Substitutions in a nanobody against a PadR-domain protein

The target is a transcription regulator PadR N-terminal domain-containing protein from the Terrabacteria group.

Target sequence: MARTMSEPTYFILAALLDGPSHGYGVIKLAEQESGGRVRLAVGTLYGALDRLAGAGLVELDREETVQGRPRRYYRITPAGREAVTAEAERMRQAARAVTRRISPRTAQA

Starting nanobody, numbered sequentially along the chain: QLQLVESGGGLVQAGGSMRLSCAASRNTDDFVMGWHRQAPGKQRELVARIYMQHPDYADSVKGRFTISRDNTKNTVYLQMNSLKVEDTAVYYCAAIDVSTIDSYWGQGTQVTVSS

Backbone model:
């Protein structure tokens, strides 16, 4: 049985679709776009990004130093873009199974 | 619960070619499939990986190695050309579930490149 992508993973990847971002940018977008369901601590986010980078779904875009501390920007890879797109399509198909039955006139359009 | 079995390793002369195969116990469409290698006294390193139509290679093998997959056989291949003595290593097949980021590993196959 195929496993579904976790909501945190989904929204982290989604947050990178418009371009590279650092941790706070990803956290903010993930929370906003998940309707508040995905609220990531910074350490948890960077751990997730490291695992996604190990899988080849994201990669380091650049690293800069801010006040003597590193700030890493990540970008989504082509593989990552395809992975999140496939998951979005799976969810769209699942949603159609319901909406088709409760809104039959939209199926005619 | 994903099982991976490598084959195709052995002894080859420098400059030669070899193809490794990795048979998976089930469909791998939702996995990043890849090859890693470990030479004696060295850490395991990524060689190549592929998800869908998106391969990625270590710099040391670009232009010499090609990763590919046959989804009808649940099998991933590593074509190794222009082999060098420094390619000598145990080669491991790996799969990373794109949803969970869990990893699965094969037992490894020895590749020895003689000069």
């Amino acid at each position: 049985m195929a496993r579904t992508m976790s909501e945190p993973t989904y929204f982290i990847l989604a947050a990178l679709l418009d371009g590279p971002s650092h941790g706070y940018g990803v956290i903010k977008l993930a929370e906003q776009e998940s309707g508040g369901r995905v609220r990531l601590a910074v350490g948890t986010l960077y751990g997730a990004l490291d695992r996604l980078a190990g899988a080849g779904l994201v990669e380091l875009d650049r690293e800069e130093t801010v006040q003597g501390r590193p700030r890493r920007y990540y970008r989504i890879t082509p593989a990552g873009r395809e992975a999140v797109t496939a998951e979005a399509e799976r969810m769209r198909q699942a949603a159609r199974a319901v909406t088709r039955r409760i809104s039959p006139r939209t199926a005619q359009a | 619960q994903l099982q991976l079995v490598e084959s195709g390793g052995g002894l080859v002369q420098a400059g030669g070619s070899m193809r490794l195969s990795c048979a998976a116990s089930r469909n791998t469409d939702d996995f990043v499939m890849g090859w890693h290698r470990q030479a004696p006294g060295k850490q395991r390193e990524l060689v190549a990986r592929i998800y869908m139509q998106h391969p990625d290679y270590a710099d040391s093998v670009k232009g010499r190695f090609t990763i590919s997959r046959d989804n009808t056989k649940n099998t991933v291949y590593l074509q190794m050309n222009s082999l060098k003595v420094e390619d000598t290593a145990v080669y491991y097949c790996a799969a990373i579930d794109v949803s969970t980021i869990d990893s699965y590993w094969g037992q490894g196959t020895q590749v020895t490149v003689s000069s």

Every structure and binding outcome here comes from computation rather than experiment.

The first mutant is Ile96→Leu in the binder's CDR3, where isoleucine rests against Ala55 in a target helix. Relative to the starting design, our baseline, it is predicted to bind far worse. No reliable bound arrangement emerges, so the contacts cannot explain why merely moving a side-chain branch costs so much.

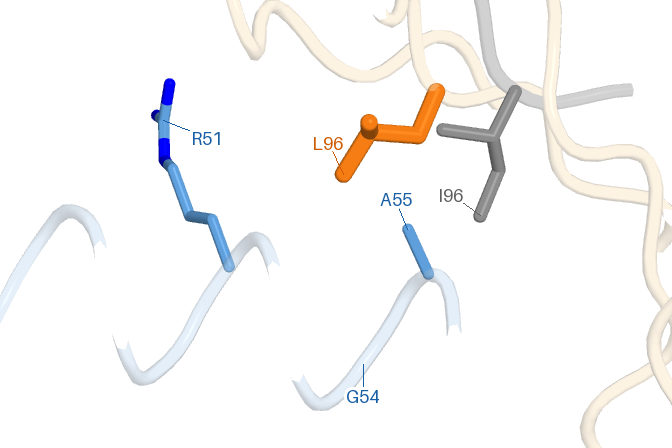
Ile96→Leu, with the old side chain in gray, the new one in orange, and target Arg51, Gly54 and Ala55 in blue. Only one of the repeated predictions is pictured each time, with dashes for its possible hydrogen bonds; the text goes by what most predictions agree on, which may be fewer bonds.

The binder is next altered by Ser99→Leu in CDR3. Serine touches target Thr4 and Met5 and hydrogen-bonds to the backbone of Arg3 and Met5 in the same loop. The predicted grip tightens, and this becomes the baseline. Leucine lies against target Arg3 and Met5, while binder Asp97 gains a salt bridge to Arg3. Extra nonpolar contact and the new charge pair plausibly outweigh the lost hydrogen bonds.

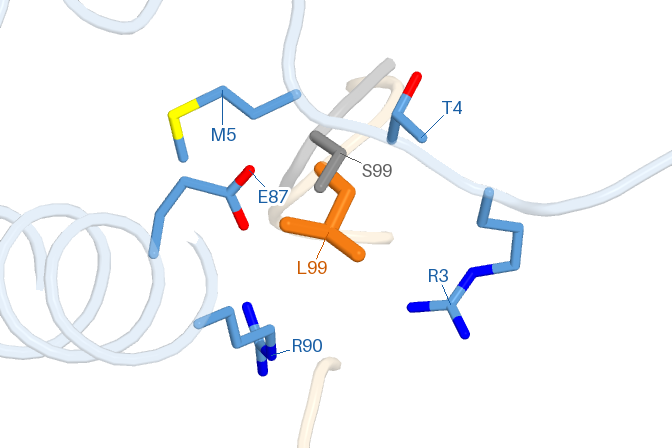
Ser99→Leu beside target Arg3, Thr4, Met5, Glu87 and Arg90.

Tyr51→Trp + Leu99→Phe changes a CDR2 tyrosine lying on the target helix at Ala79, Glu82 and Ala83, along with the leucine on target Arg3 and Met5. According to the structural model, binding decreases sharply. The binder has no dependable placement. Either larger side chain could be crowding its site, but their effects cannot be separated.

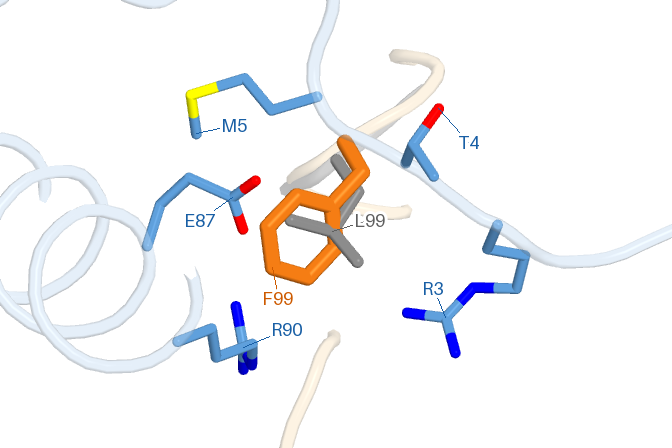
Leu99→Phe, laid onto the earlier design's pose, near target Arg3, Thr4 and Met5.

Asp97→Gly removes the CDR3 side chain that touches target Arg3 and forms a salt bridge with it. The prediction classes this mutant as strongly affinity-reducing, and no convincing complex forms. Besides deleting those contacts, glycine frees the backbone, which may make the loop harder to hold in its binding shape.

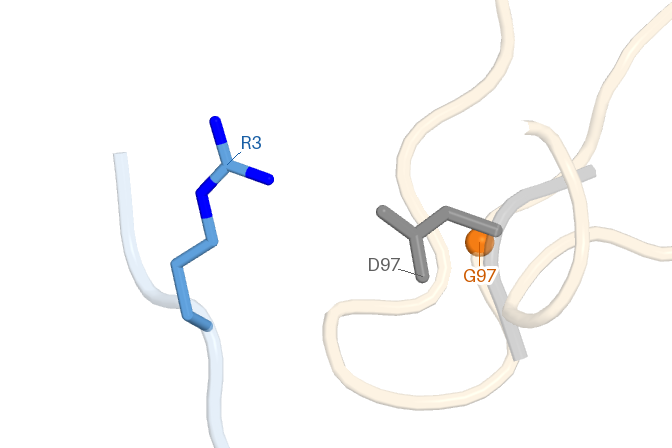
Asp97→Gly next to target Arg3.

Tyr51→Phe takes the hydroxyl off the ring that covers target Ala79, Glu82 and Ala83. The calculation places it below the baseline. Phenylalanine reaches the same residues, but binder His54 loses contact with target Ala79, suggesting that the hydroxyl helps position this part of CDR2.

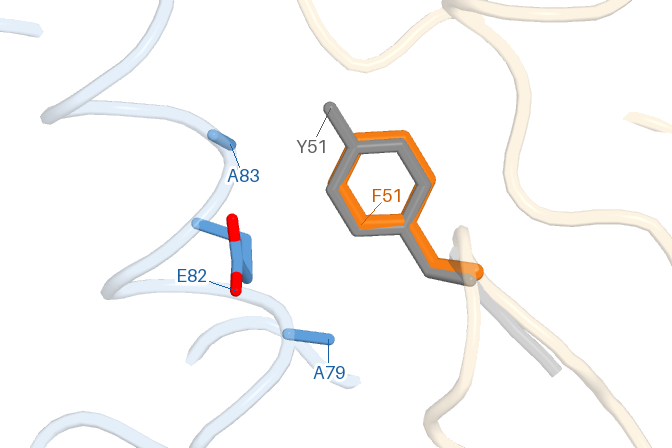
Tyr51→Phe against target Ala79, Glu82 and Ala83.

Tyr51→Ile + Thr100→His replaces that same helix-facing ring and a CDR3 threonine that only grazes target Arg3 and Thr4. Relative to the baseline, the pair is expected to bind far worse. The model cannot place the binder with confidence. Isoleucine may be a poor stand-in for a flat ring, though the histidine could also contribute.

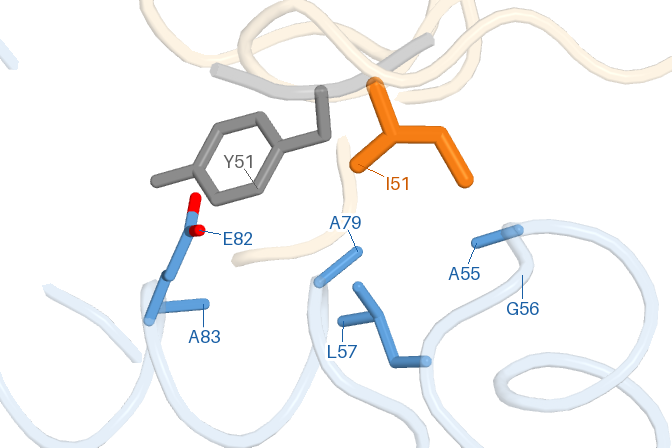
Tyr51→Ile among target residues including Leu57, Ala79, Glu82 and Ala83.

With Arg26→Asn + Tyr51→Phe, the binder changes at a CDR1 arginine close to the like-charged target Arg3, and at the tyrosine on target Ala79, Glu82 and Ala83. Its modelled grip loosens. Asn26 makes no consistent contact, and binder His54 again comes away from target Ala79. This resembles Phe51 alone, so any relief of charge repulsion seems too small to compensate.

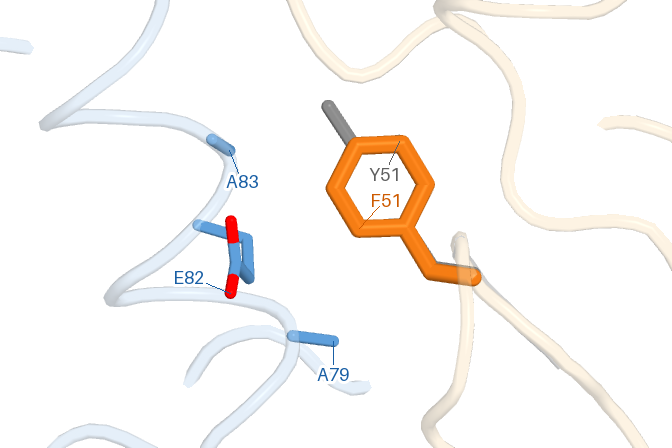
Tyr51→Phe in the double mutant, with target Ala79, Glu82 and Ala83.

Tyr51→Leu puts an aliphatic side chain where the ring meets target Ala79, Glu82 and Ala83. In the model, binding falls steeply, with no well-defined complex. Since phenylalanine costs less, a flat aromatic face probably suits these small alanines in a way that hydrophobicity alone does not.

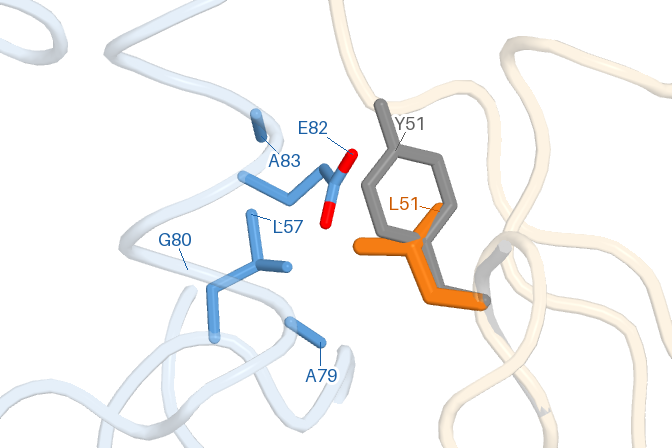
Tyr51→Leu, superposed on the earlier design's pose, near target Leu57, Ala79, Glu82 and Ala83.

Thr100→Glu introduces a negative charge where threonine lightly brushes target Arg3 and Thr4. It is classed as strongly reducing predicted affinity. An acid near an arginine might look attractive, but no trustworthy bound structure results, and the threonine's faint contacts do not explain the loss.

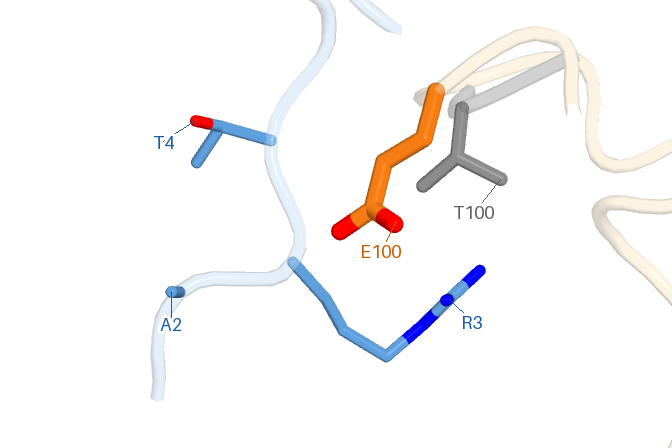
Thr100→Glu beside target Ala2, Arg3 and Thr4.

His54→Ala + Ile101→Val shortens side chains in CDR2 and CDR3. The histidine contacts target Pro78, Ala79 and Glu82 and hydrogen-bonds to that glutamate, while the isoleucine sits on target Arg51 and Leu52. The computed ranking puts the mutant far below the baseline, without a settled binding position. Both substitutions remove contact surface, and either could be responsible.

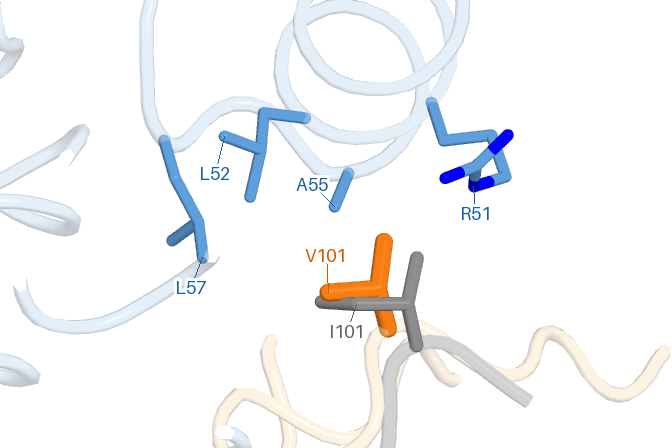
Ile101→Val with target Arg51, Leu52, Ala55 and Leu57.

Tyr51→Arg + Asp97→Glu swaps the ring on target Ala79, Glu82 and Ala83 for a charged chain and lengthens the acid paired with target Arg3. Compared with the baseline, it is predicted to bind much worse. Its placement on the target is uncertain. Loss of the ring would fit the earlier results, but Glu97 is not tested alone.

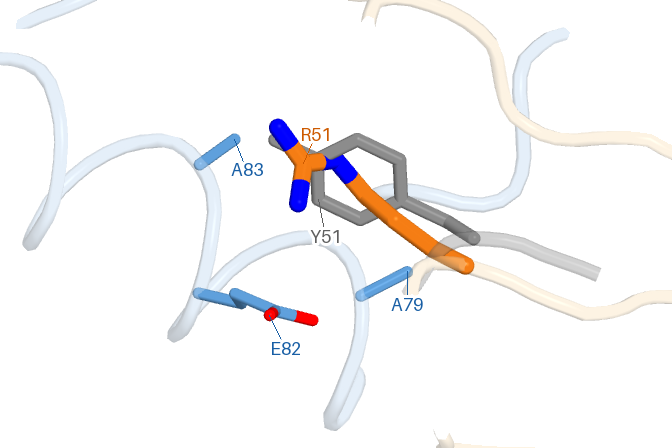
Tyr51→Arg facing target Ala79, Glu82 and Ala83.

The binder is then altered by Met52→Arg, at a CDR2 methionine that leans on target Glu82. Its computed hold tightens, and Arg52 joins Leu99 in the baseline. Arginine keeps the contact and adds a salt bridge to Glu82. The likely advantage is that it offers a long chain, as methionine does, with a tip that complements the target's charge.

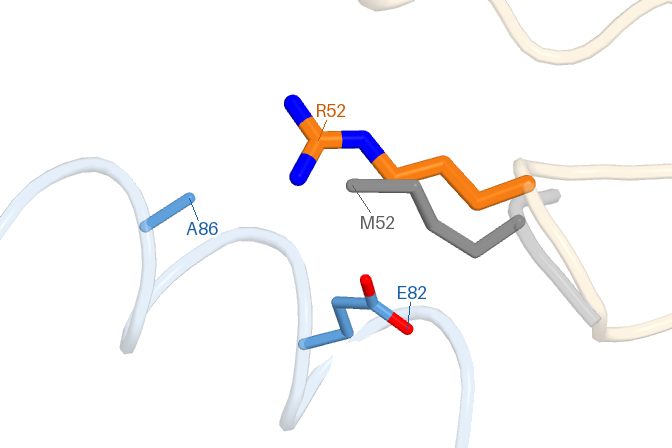
Met52→Arg alongside target Glu82 and Ala86.

Ile96→Pro puts a backbone-constraining ring at the CDR3 position touching target Ala55. According to the model, binding is essentially unaffected, and the baseline keeps isoleucine. Proline still meets Ala55, although binder Arg49 loses its hydrogen bond to the backbone of target Gly54. Given the leucine result, local shape may matter more here than hydrophobic bulk.

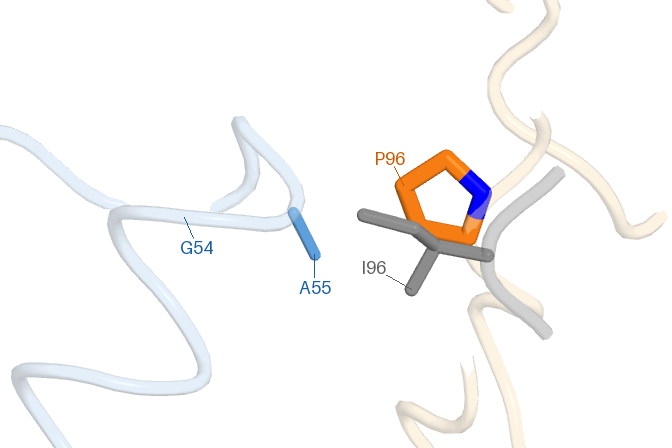
Ile96→Pro near target Gly54 and Ala55.

His54→Arg + Ile96→Tyr replaces the histidine on target Pro78, Ala79 and Glu82 and the isoleucine on target Ala55. The predicted classification is affinity-reducing. Arg54 touches Pro78 and forms a salt bridge with Glu82, and Tyr96 covers target Gly54 and Ala55. However, binder Arg49 loses its hydrogen bond to the target backbone, and binder Arg52 no longer lies snugly against Glu82. The larger residues may gain their contacts at their neighbors' expense.

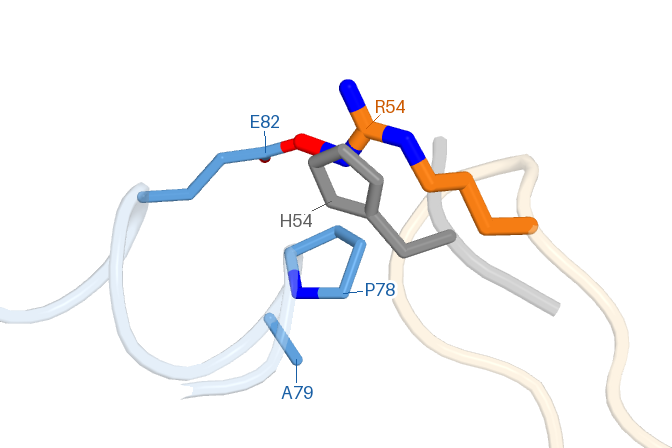
His54→Arg with target Pro78, Ala79 and Glu82.

Asp97→Tyr + Ile101→Leu changes the aspartate paired with target Arg3 and the isoleucine resting on target Arg51 and Leu52. The calculation ranks this mutant above the baseline, and both substitutions are carried forward. Leu101 keeps the same partners, while Tyr97 only skims Arg3. The salt bridges from binder Asp97 and Asp30 to Arg3 disappear, and binder Val98 leaves target Leu57 and Ala83. These contacts do not explain the gain, and neither substitution can be credited alone, but an acid at position 97 is evidently dispensable in this combination.

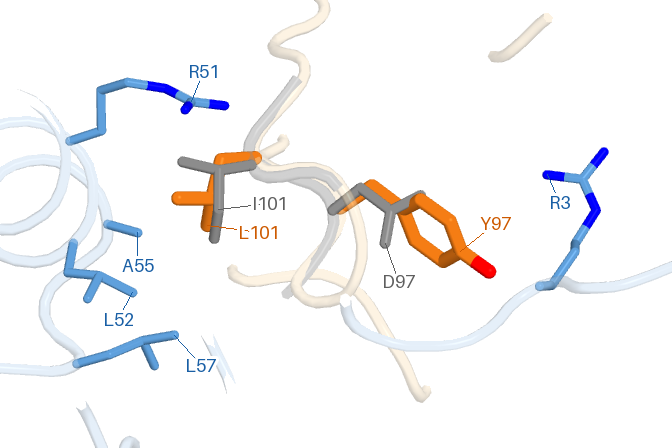
Asp97→Tyr + Ile101→Leu with target Arg3, Arg51, Leu52, Ala55 and Leu57.

Arg52→Tyr + Leu99→Asn replaces the arginine paired with target Glu82 and the leucine that now spans target Arg3, Thr4 and Met5. Relative to the new baseline, it is expected to bind worse. Tyr52 touches Glu82 without a salt bridge, and Asn99 hydrogen-bonds to the Arg3 backbone while contacting Thr4 and Met5. Binder Tyr97 also settles against Arg3 with a hydrogen bond to its backbone, and binder Val98 regains target Ala83. These additions apparently fail to repay the loss of the charge pair, the leucine, or both.

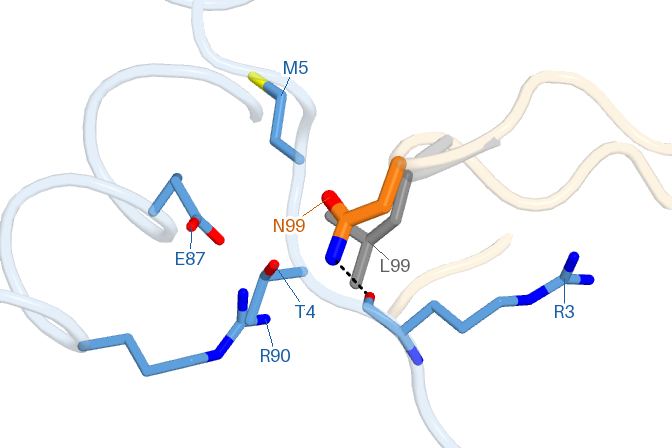
Leu99→Asn beside target Arg3, Thr4 and Met5.

Arg49→Lys + Arg52→Tyr alters the binder's CDR2 arginines. Arg49 hydrogen-bonds to the backbone of target Gly54 and touches target Gly56, while Arg52 pairs with target Glu82. The predicted grip loosens greatly. Lys49 and Tyr52 still touch Gly56 and Glu82 respectively, but the hydrogen bond and salt bridge are gone, and binder His54 also lets go of Glu82. Lysine may lack the reach for the backbone bond, though the weakened network around Glu82 could matter as much.

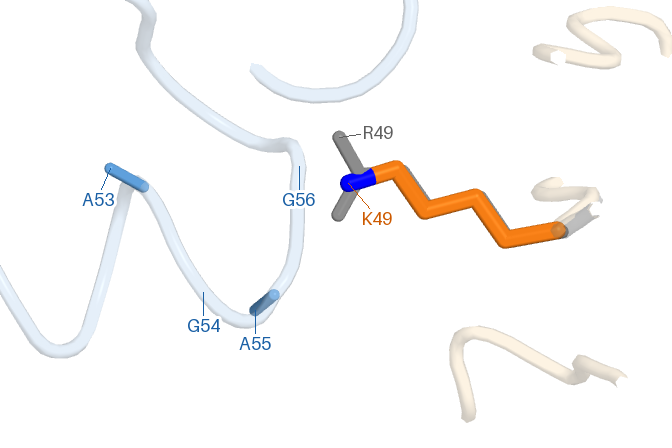
Arg49→Lys near target Ala53, Gly54, Ala55 and Gly56.

Arg52→Asn puts a short, neutral amide in place of the arginine that forms a salt bridge with target Glu82. The model has binding decrease, so arginine stays. Asparagine still touches Glu82 and hydrogen-bonds to it. Together with the methionine comparison, this suggests that the positive charge supplies something a neutral contact does not.

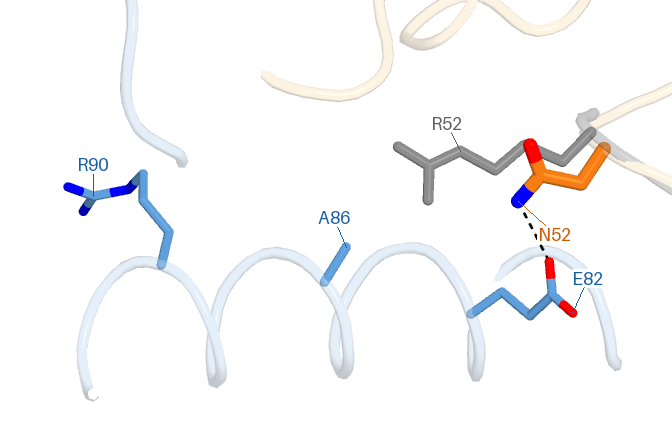
Arg52→Asn with target Glu82, Ala86 and Arg90.

The best design overall carries Met52→Arg + Asp97→Tyr + Ser99→Leu + Ile101→Leu. It is predicted to bind far better than the start, and its interface is modelled with confidence.

Final sequence: QLQLVESGGGLVQAGGSMRLSCAASRNTDDFVMGWHRQAPGKQRELVARIYRQHPDYADSVKGRFTISRDNTKNTVYLQMNSLKVEDTAVYYCAAIYVLTLDSYWGQGTQVTVSS

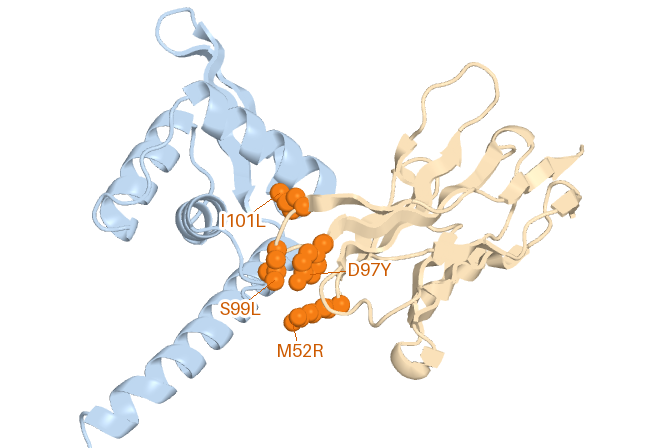
The whole final complex, with the target in pale blue, the binder in pale orange, and the side chains that differ from the start as orange spheres.

For this target, the predictions favor a CDR2 built around target Glu82 and the nearby alanines. That means tyrosine at binder position 51 to cover the helix, arginine at 52 for the salt bridge, and histidine at 54 for contact and a hydrogen bond, with Arg49 reaching the backbone of target Gly54. The evidence is firmest at 51 and 52, since 49 and 54 change only in double mutants.

In CDR3 they favor mostly nonpolar contacts: leucine at 99 along target Arg3 to Met5, isoleucine or proline at 96 on target Ala55, and leucine at 101 on target Arg51 and Leu52, the last supported only together with Tyr97. They disfavor phenylalanine and especially leucine at binder position 51, the neutral residues tried at 52, leucine at 96, glycine at 97 and glutamate at 100. They also give little reason to add a polar contact when it comes at the cost of those already holding Glu82 and the target backbone.